The target was a SWIM-type domain-containing protein from Embryophyta.

Target sequence: MSASSLVADTVWKTIESTQSVTEEQLSILHFLFGKNLERATKIVDQRGVKKISGQPSGRSIFQVVGESRRKEEYFCFPEHYCACYSFFYDIVNRGEQLCCKHQLAARLAAALGAFIDVKVSDEQLALLLIKL

Starting nanobody, numbered sequentially along the chain: QLQLVESGGGLVQPGGSLRLSCEASGFTFSKKVMYWYRQAPGKQRELVAFILSSGTTEYADSVKGRFTISRDNAKNTVYLQMNSLRPEDTAIYYCVTSGASGVAFDLYWGKGTPVTVSS

Folding the sequences together gives this model.
């Protein structure tokens, strides 16, 4: 685990425990994640993150929409950053970035409780997951 | 009204030194993170250094050991001391601060001060 990963984990846990984010915390995250963090904050502020929860299981996934466009929607797991193809291609395979903007948006929204809560049946959730 | 005014740029020979200053107004300076960015010709803007309100600093790898960021909260001023300058340090240097509205995070940029390092 890198020093950057430990610093980021500490900041995320603090945001989650306080249910708030300070400008200084965002500056630290911006240093680590660059413009992807900047874009992620805009997505969260514009209500671009949904938490989709299956009933009755309570299992959930996050859905993140593009900034000013609804052209692309991404399903993300906060603990795994992003389960979408772009996460595995750009971050895991190429090692060029720590996180994509959609992963960061999902993580930030989850930590703050700043998401649109959507409830579906467990069957509907399973159908969404197959499309991943 | 938020204003960031950089000064101290100029022409310097390789190995020389410059001290950049940025005078800030229109916000509570002592509570703000302050940054220096630069943009070399034909390149994207890149972070050079930042200083937290606490005084904690960080630097881009390319400038570590050569550049020092500091602040004087009494003067609402952030500095960049640039030593051992190289031709690749040639850029427009920008004073930057951050702002948040709700969760949205934005950067606010000064006009920049040009630095040229050449023989």
């Amino acid at each position: 685990m890198s020093a950057s990963s430990l610093v980021a984990d500490t900041v995320w846990k603090t945001i989650e425990s306080t249910q708030s984010v300070t400008e200084e915390q965002l500056s630290i995250l911006h240093f680590l994640f660059g413009k992807n963090l900047e874009r992620a904050t805009k997505i969260v502020d514009q209500r671009g993150v949904k938490k989709i929860s299956g009933q009755p299981s309570g299992r959930s996934i996050f859905q993140v929409v593009g900034e000013s466009r609804r052209k692309e929607e991404y399903f993300c797991f906060p603990e795994h950053y992003c389960a979408c193809y772009s996460f595995f291609y750009d971050i895991v395979n190429r090692g060029e970035q720590l996180c994509c903007k959609h992963q960061l948006a999902a993580r930030l929204a989850a930590a703050l409780g700043a998401f649109i809560d959507v409830k579906v049946s467990d069957e509907q959730l399973a159908l969404l997951l197959i499309k991943l | 009204q938020l204003q960031l005014v950089e000064s101290g740029g100029g022409l310097v020979q390789p190995g020389g030194s410059l001290r950049l200053s940025c005078e800030a107004s229109g916000f509570t300076f002592s509570k703000k993170v302050m940054y220096w960015y630069r943009q070399a010709p034909g390149k994207q803007r890149e972070l050079v250094a930042f200083i937290l309100s606490s005084g904690t600093t960080e630097y881009a790898d390319s400038v570590k050991g050569r550049f020092t960021i500091s602040r004087d909260n009494a003067k609402n001023t952030v500095y960049l001391q640039m030593n051992s300058l190289r031709p690749e340090d040639t850029a427009i240097y920008y004073c930057v601060t951050s702002g948040a509205s709700g969760v949205a995070f934005d950067l606010y940029w000064g006009k920049g001060t040009p630095v040229t390092v050449s023989s």

All structures and outcomes were computed, and none was confirmed by experiment.

## Mutant 1: L107N

L107N replaced the binder's CDR3 Leu107, which rested against target His30. Predicted affinity diminished versus the starting design. The mutant could not be placed reliably on the target, but a polar amide was probably a poor substitute for leucine's nonpolar surface.

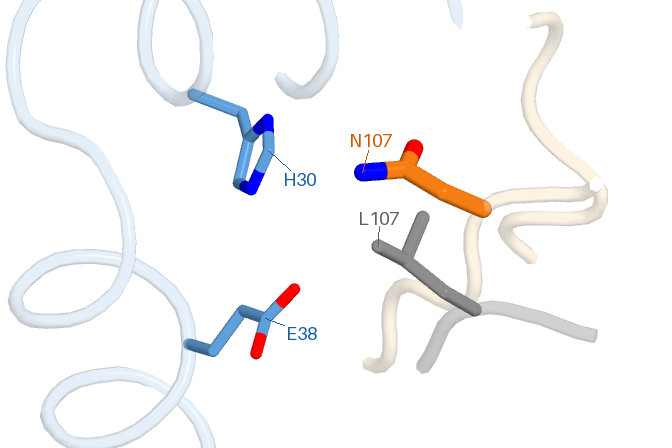
L107N beside target His30 and Glu38, with the old side chain gray, the new one orange and target residues blue. Here and below, any dashes link polar atoms that lie close in one sampled model; some don't hold up in repeat predictions, and the text doesn't count them.

## Mutant 2: F105S

F105S removed a CDR3 ring that touched target Leu26, Ser27, His30 and Thr41. With this swap, predicted binding weakened. No dependable binding geometry emerged; serine was presumably too small to span these helical residues.

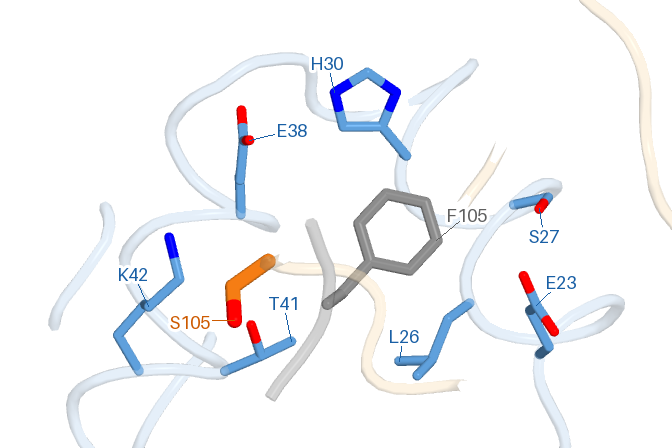
F105S overlaid on the earlier pose, with target Leu26, Ser27, His30 and Thr41.

## Mutant 3: S98G

S98G deleted a CDR3 side chain at a position hydrogen-bonded to target Glu23 and Ser27. The modelled interaction was weaker than that of the starting design. Its contacts were uncertain, but glycine may have left a gap or loosened the loop.

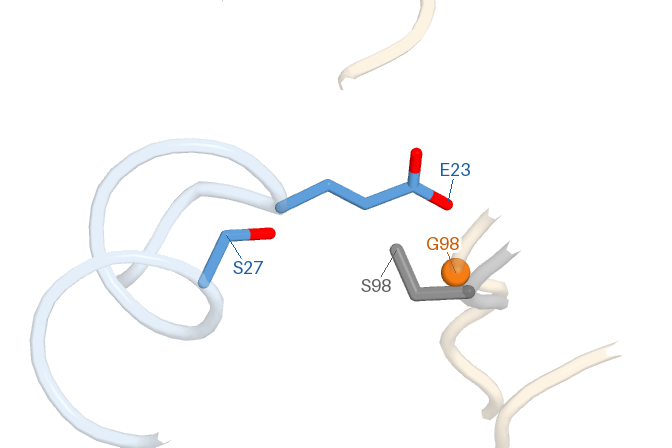
S98G with target Glu23 and Ser27.

## Mutant 4: V33T

V33T added a hydroxyl in CDR1, where Val33 lay against target Glu24 and Ser27. In the model, the swap appeared to enhance binding, and this mutant became the current lead.

Thr33 still touched target Ser27 and formed hydrogen bonds to it and to Glu23. Binder Leu52 gained contact with target Ile28, and binder Ser54 bonded to target Glu24, although binder Lys32 lost its salt bridge to target Glu23. Threonine probably suited this polar surface by adding hydrogen bonding within valine's shape.

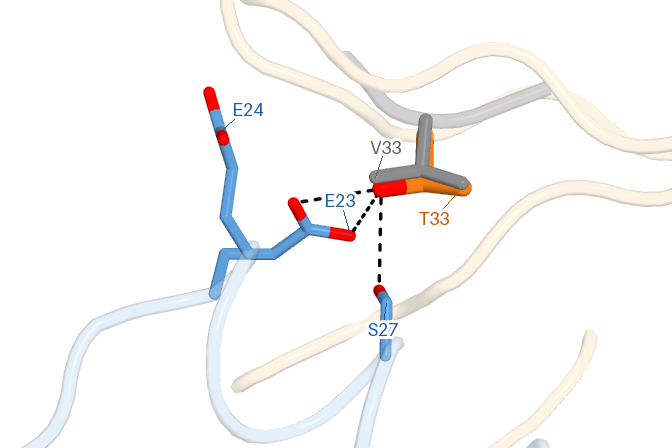
V33T with target Glu23, Glu24 and Ser27.

## Mutant 5: L107Y

L107Y put an aromatic ring in place of the leucine touching target His30. The mutant was predicted to underperform the current lead by a wide margin. No reliable pose was found, possibly because the site could not accommodate a larger, rigid side chain.

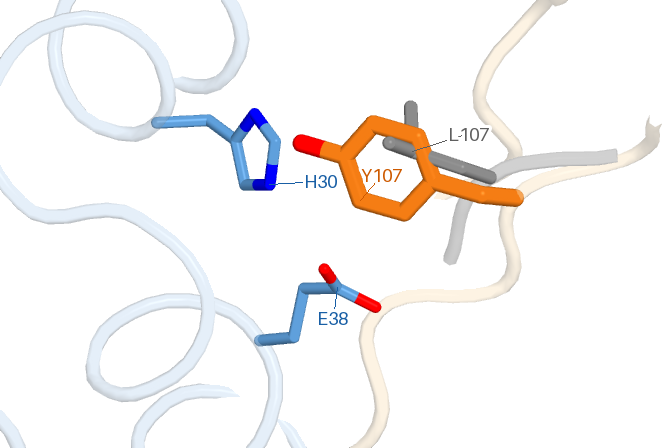
L107Y overlaid on the earlier pose, with target His30 and Glu38.

## Mutant 6: V103I

V103I lengthened CDR3 Val103, which contacted target Thr41, Val44 and Leu112. Incorporating it was expected to boost affinity, and it joined V33T in the current lead. Ile103 kept target Val44 and Leu112 and exchanged Thr41 for Asp45. The extra carbon likely filled this partly hydrophobic patch more completely.

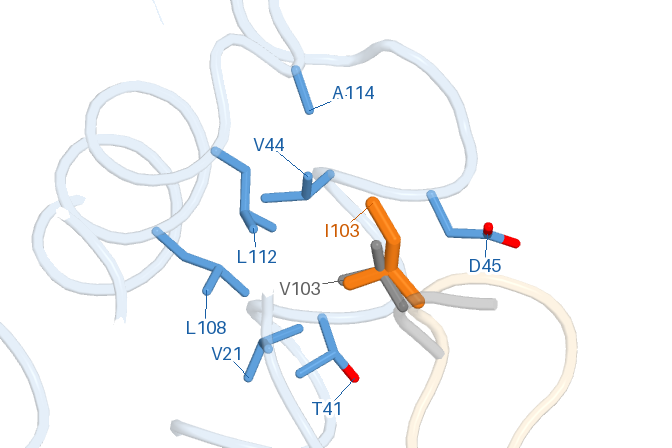
V103I with target Thr41, Val44, Asp45 and Leu112.

## Mutant 7: A100L

A100L enlarged CDR3 Ala100, which had no consistent contact with the target. Computed affinity improved over the current lead, and the swap was kept alongside V33T and V103I.

Leu100 lay against target Glu23, binder Lys32 regained its salt bridge there, and binder Ala104 reached target Lys42. Binder Thr33 and Ser54 lost hydrogen bonds to target Glu23 and Glu24, respectively. The added packing and restored charge pair apparently outweighed those losses.

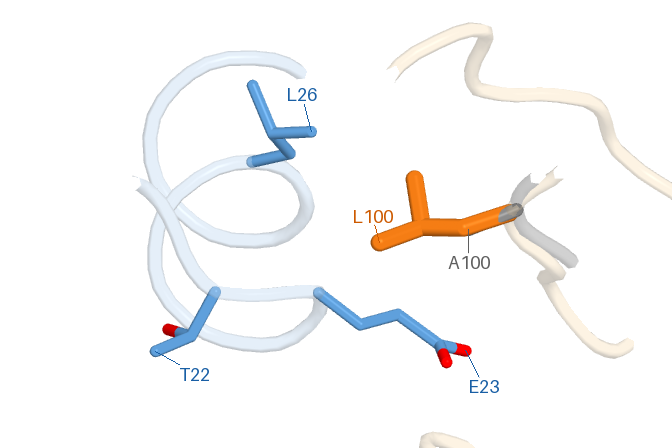
A100L with target Thr22, Glu23 and Leu26.

## Mutant 8: A104L

A104L added bulk at CDR3 Ala104, which sat against target Lys42 and Asp45. With it, modelled binding weakened.

Leu104 reached no new partners. Binder Lys32 and Asp106 lost their salt bridges, and binder Ile103 its backbone hydrogen bond to target Asp45. Leucine may have displaced the loop, at a cost that new hydrogen bonds from binder Thr33 and Ser54 did not repay.

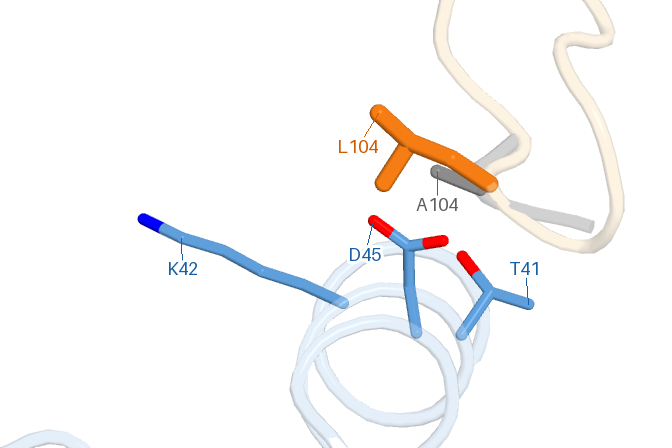
A104L with target Thr41, Lys42 and Asp45.

## Mutant 9: S98R

S98R placed a positive charge where binder Ser98 hydrogen-bonded to target Glu23. The predicted interaction was weaker than that of the current lead.

Arg98 formed a salt bridge with target Glu23 and touched Leu26, but binder Leu100, Ile103 and Ala104 lost their packing against target Glu23, Asp45 and Lys42, respectively. The long side chain probably disturbed the fit of the surrounding loop.

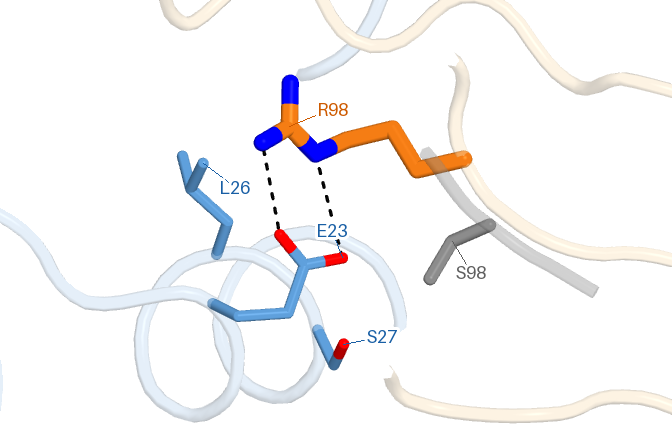
S98R with target Glu23, Leu26 and Ser27.

## Mutant 10: L52Y

L52Y altered CDR2 Leu52, which contacted target Glu24 and Ile28. As modelled, it appeared to impair binding. Tyr52 kept both partners, but binder Thr33 lost its hold on target Ser27, and binder Glu58 left target Phe31. The bulkier ring may have shifted these neighbours away from the target.

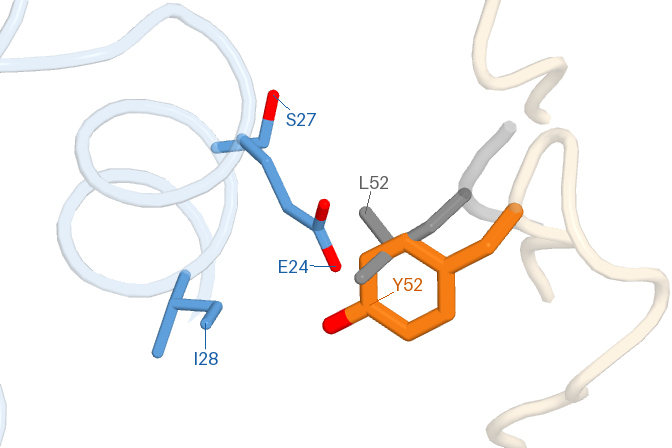
L52Y with target Glu24, Ser27 and Ile28.

## Mutant 11: F105R

F105R replaced the ring seated among target Leu26, Ser27, His30, Glu38 and Thr41. The mutant was predicted to fall far short of the current lead.

Arg105 made a salt bridge to target Glu23 and a hydrogen bond to Ser27, but no longer touched His30. Binder Lys32 and Leu100 both lost contact with target Glu23. Arginine likely competed with them while filling the ring's site poorly.

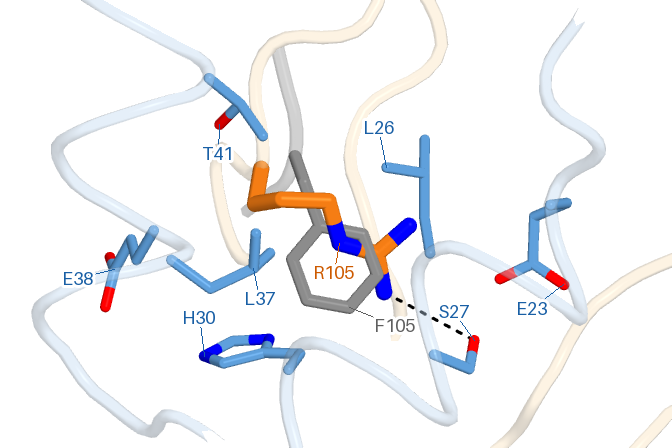
F105R with target Glu23, Leu26, Ser27, His30, Glu38 and Thr41.

## Mutant 12: E58F

E58F made CDR2 Glu58, which touched target Phe31, aromatic. Incorporating it was not expected to alter affinity appreciably, and it was not kept. Phe58 also touched target Phe31, while binder Thr33 and Ser54 gained hydrogen bonds and binder Lys32 lost its salt bridge. These changes may have cancelled out.

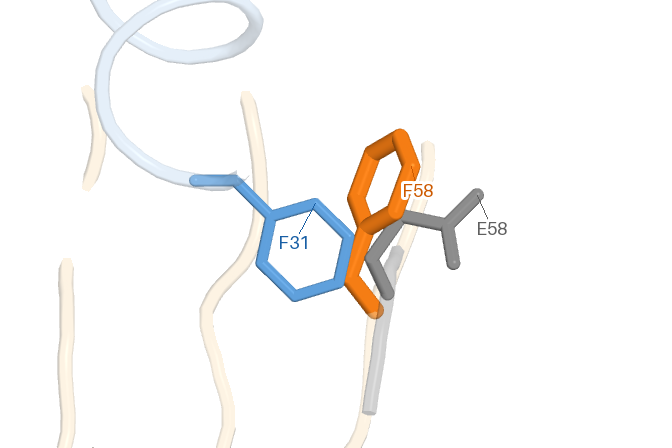
E58F with target Phe31.

## Mutant 13: S98A

S98A removed the hydroxyl that bonded to target Glu23. Predicted affinity was essentially retained, and the current lead stood. Ala98 rested against that glutamate instead. Taken with the glycine and arginine mutants, this suggested that a small side chain mattered more than the hydrogen bond.

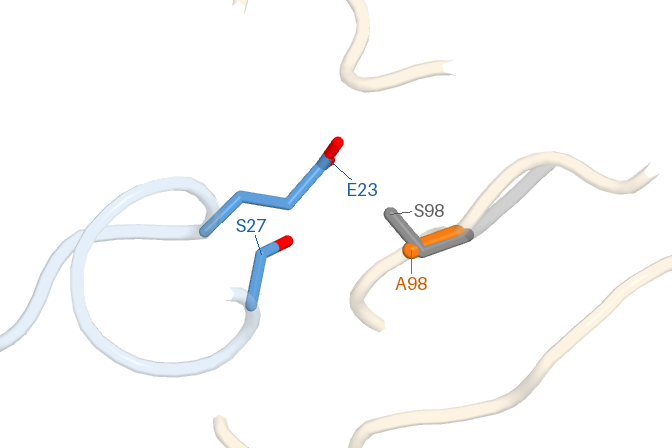
S98A with target Glu23 and Ser27.

## Mutant 14: S101K

S101K introduced a positive charge at CDR3 Ser101, which only grazed target Asp45. Computed binding held steady, and the swap was not carried forward. Lys101 made equally marginal contact and formed no salt bridge, probably because it faced mostly solvent.

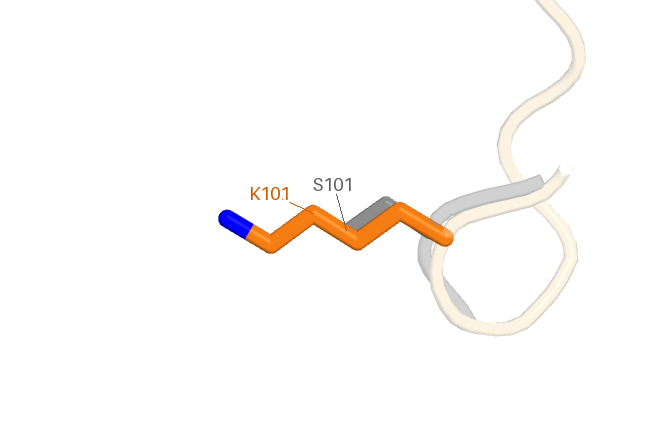
S101K, with no target residue near enough to be drawn.

## Mutant 15: L107Y

L107Y was tried again, now with V103I and A100L present and binder Leu107 still against target His30. The modelled interaction was much weaker than that of the current lead. The pose was again unresolved, suggesting that better packing elsewhere in CDR3 could not compensate for tyrosine's bulk.

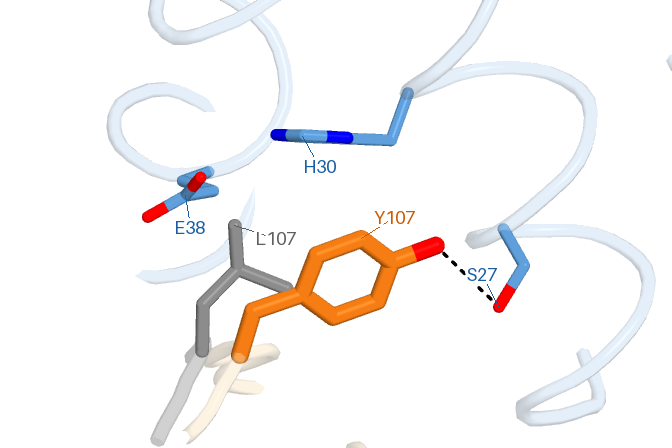
L107Y with target Ser27, His30 and Glu38.

## Mutant 16: L107N

L107N was also repeated on the current lead, replacing the same leucine beside target His30. In the model, it appeared to impair binding severely. No trustworthy contacts could be read, but the asparagine and tyrosine results together implied a need for leucine's nonpolar character and shape.

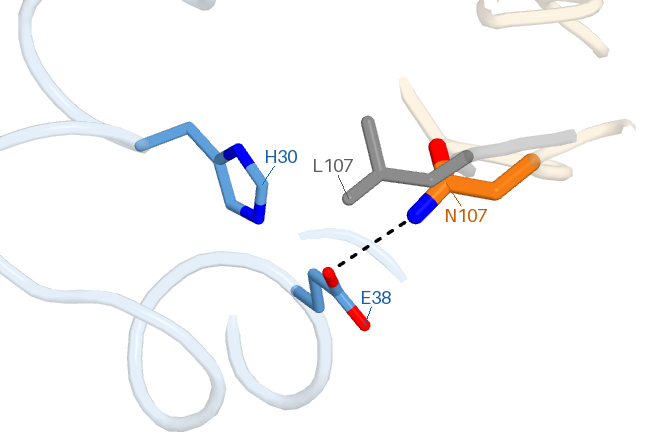
L107N with target His30 and Glu38.

## Mutant 17: F105M

F105M substituted a flexible nonpolar chain for the ring contacting target Leu26, Ser27, His30, Glu38 and Thr41. The mutant was predicted to underperform the current lead. Met105 kept target Leu26, His30 and Thr41, including the backbone hydrogen bond to Thr41, but lost Ser27 and Glu38. Hydrophobicity alone apparently could not replace the ring's breadth.

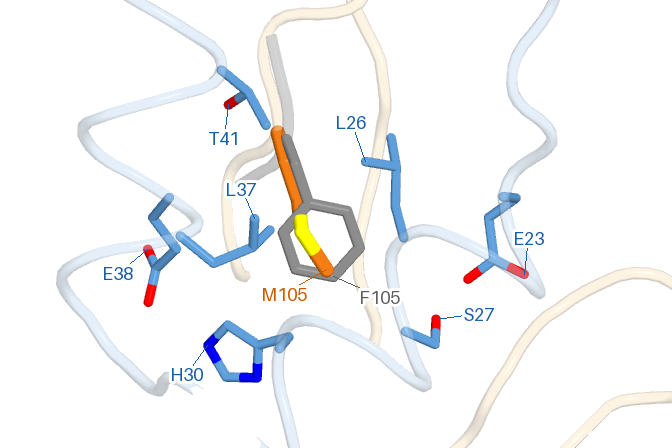
F105M with target Leu26, Ser27, His30, Glu38 and Thr41.

## Final design

The best design carried V33T+A100L+V103I. It was predicted to bind far better than the starting nanobody, with moderate confidence in the modelled interface.

Final sequence: QLQLVESGGGLVQPGGSLRLSCEASGFTFSKKTMYWYRQAPGKQRELVAFILSSGTTEYADSVKGRFTISRDNAKNTVYLQMNSLRPEDTAIYYCVTSGLSGIAFDLYWGKGTPVTVSS

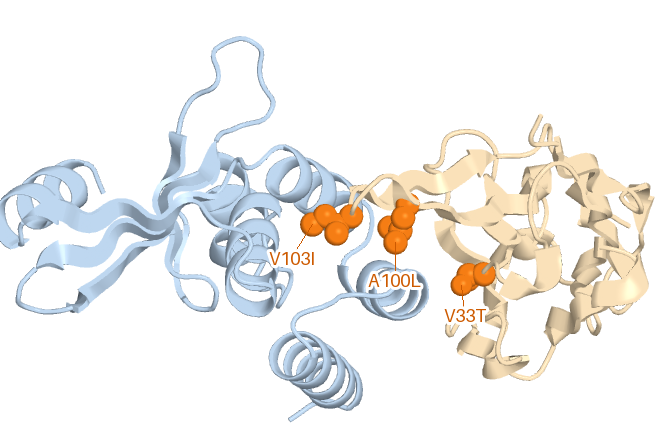
The final complex, with the target pale blue, the binder pale orange and the side chains changed by V33T+A100L+V103I as orange spheres.

## What the predictions favored

On this mostly helical site, the predictions favored a binder anchored by CDR3, with aromatic Phe105 spanning target Leu26, His30 and Thr41, and aliphatic Leu107 against target His30. They also favored Ile103 near target Val44, Leu100 against target Glu23, and small, polar Thr33 facing target Ser27. In the final model, binder Lys32 and Asp106 paired with target Glu23 and Lys42, and binder Leu47 and Phe50 covered target Phe31, though these positions were never varied.

Binder positions 98 and 104 did best when small: serine or alanine at 98, and alanine at 104. The swaps at 58 and 101 made little difference. The predictions argued against replacing binder Phe105 or Leu107, using glycine at 98, or adding bulk at 52, 98 or 104. They also disfavored new salt bridges to target Glu23 that came at the expense of existing packing.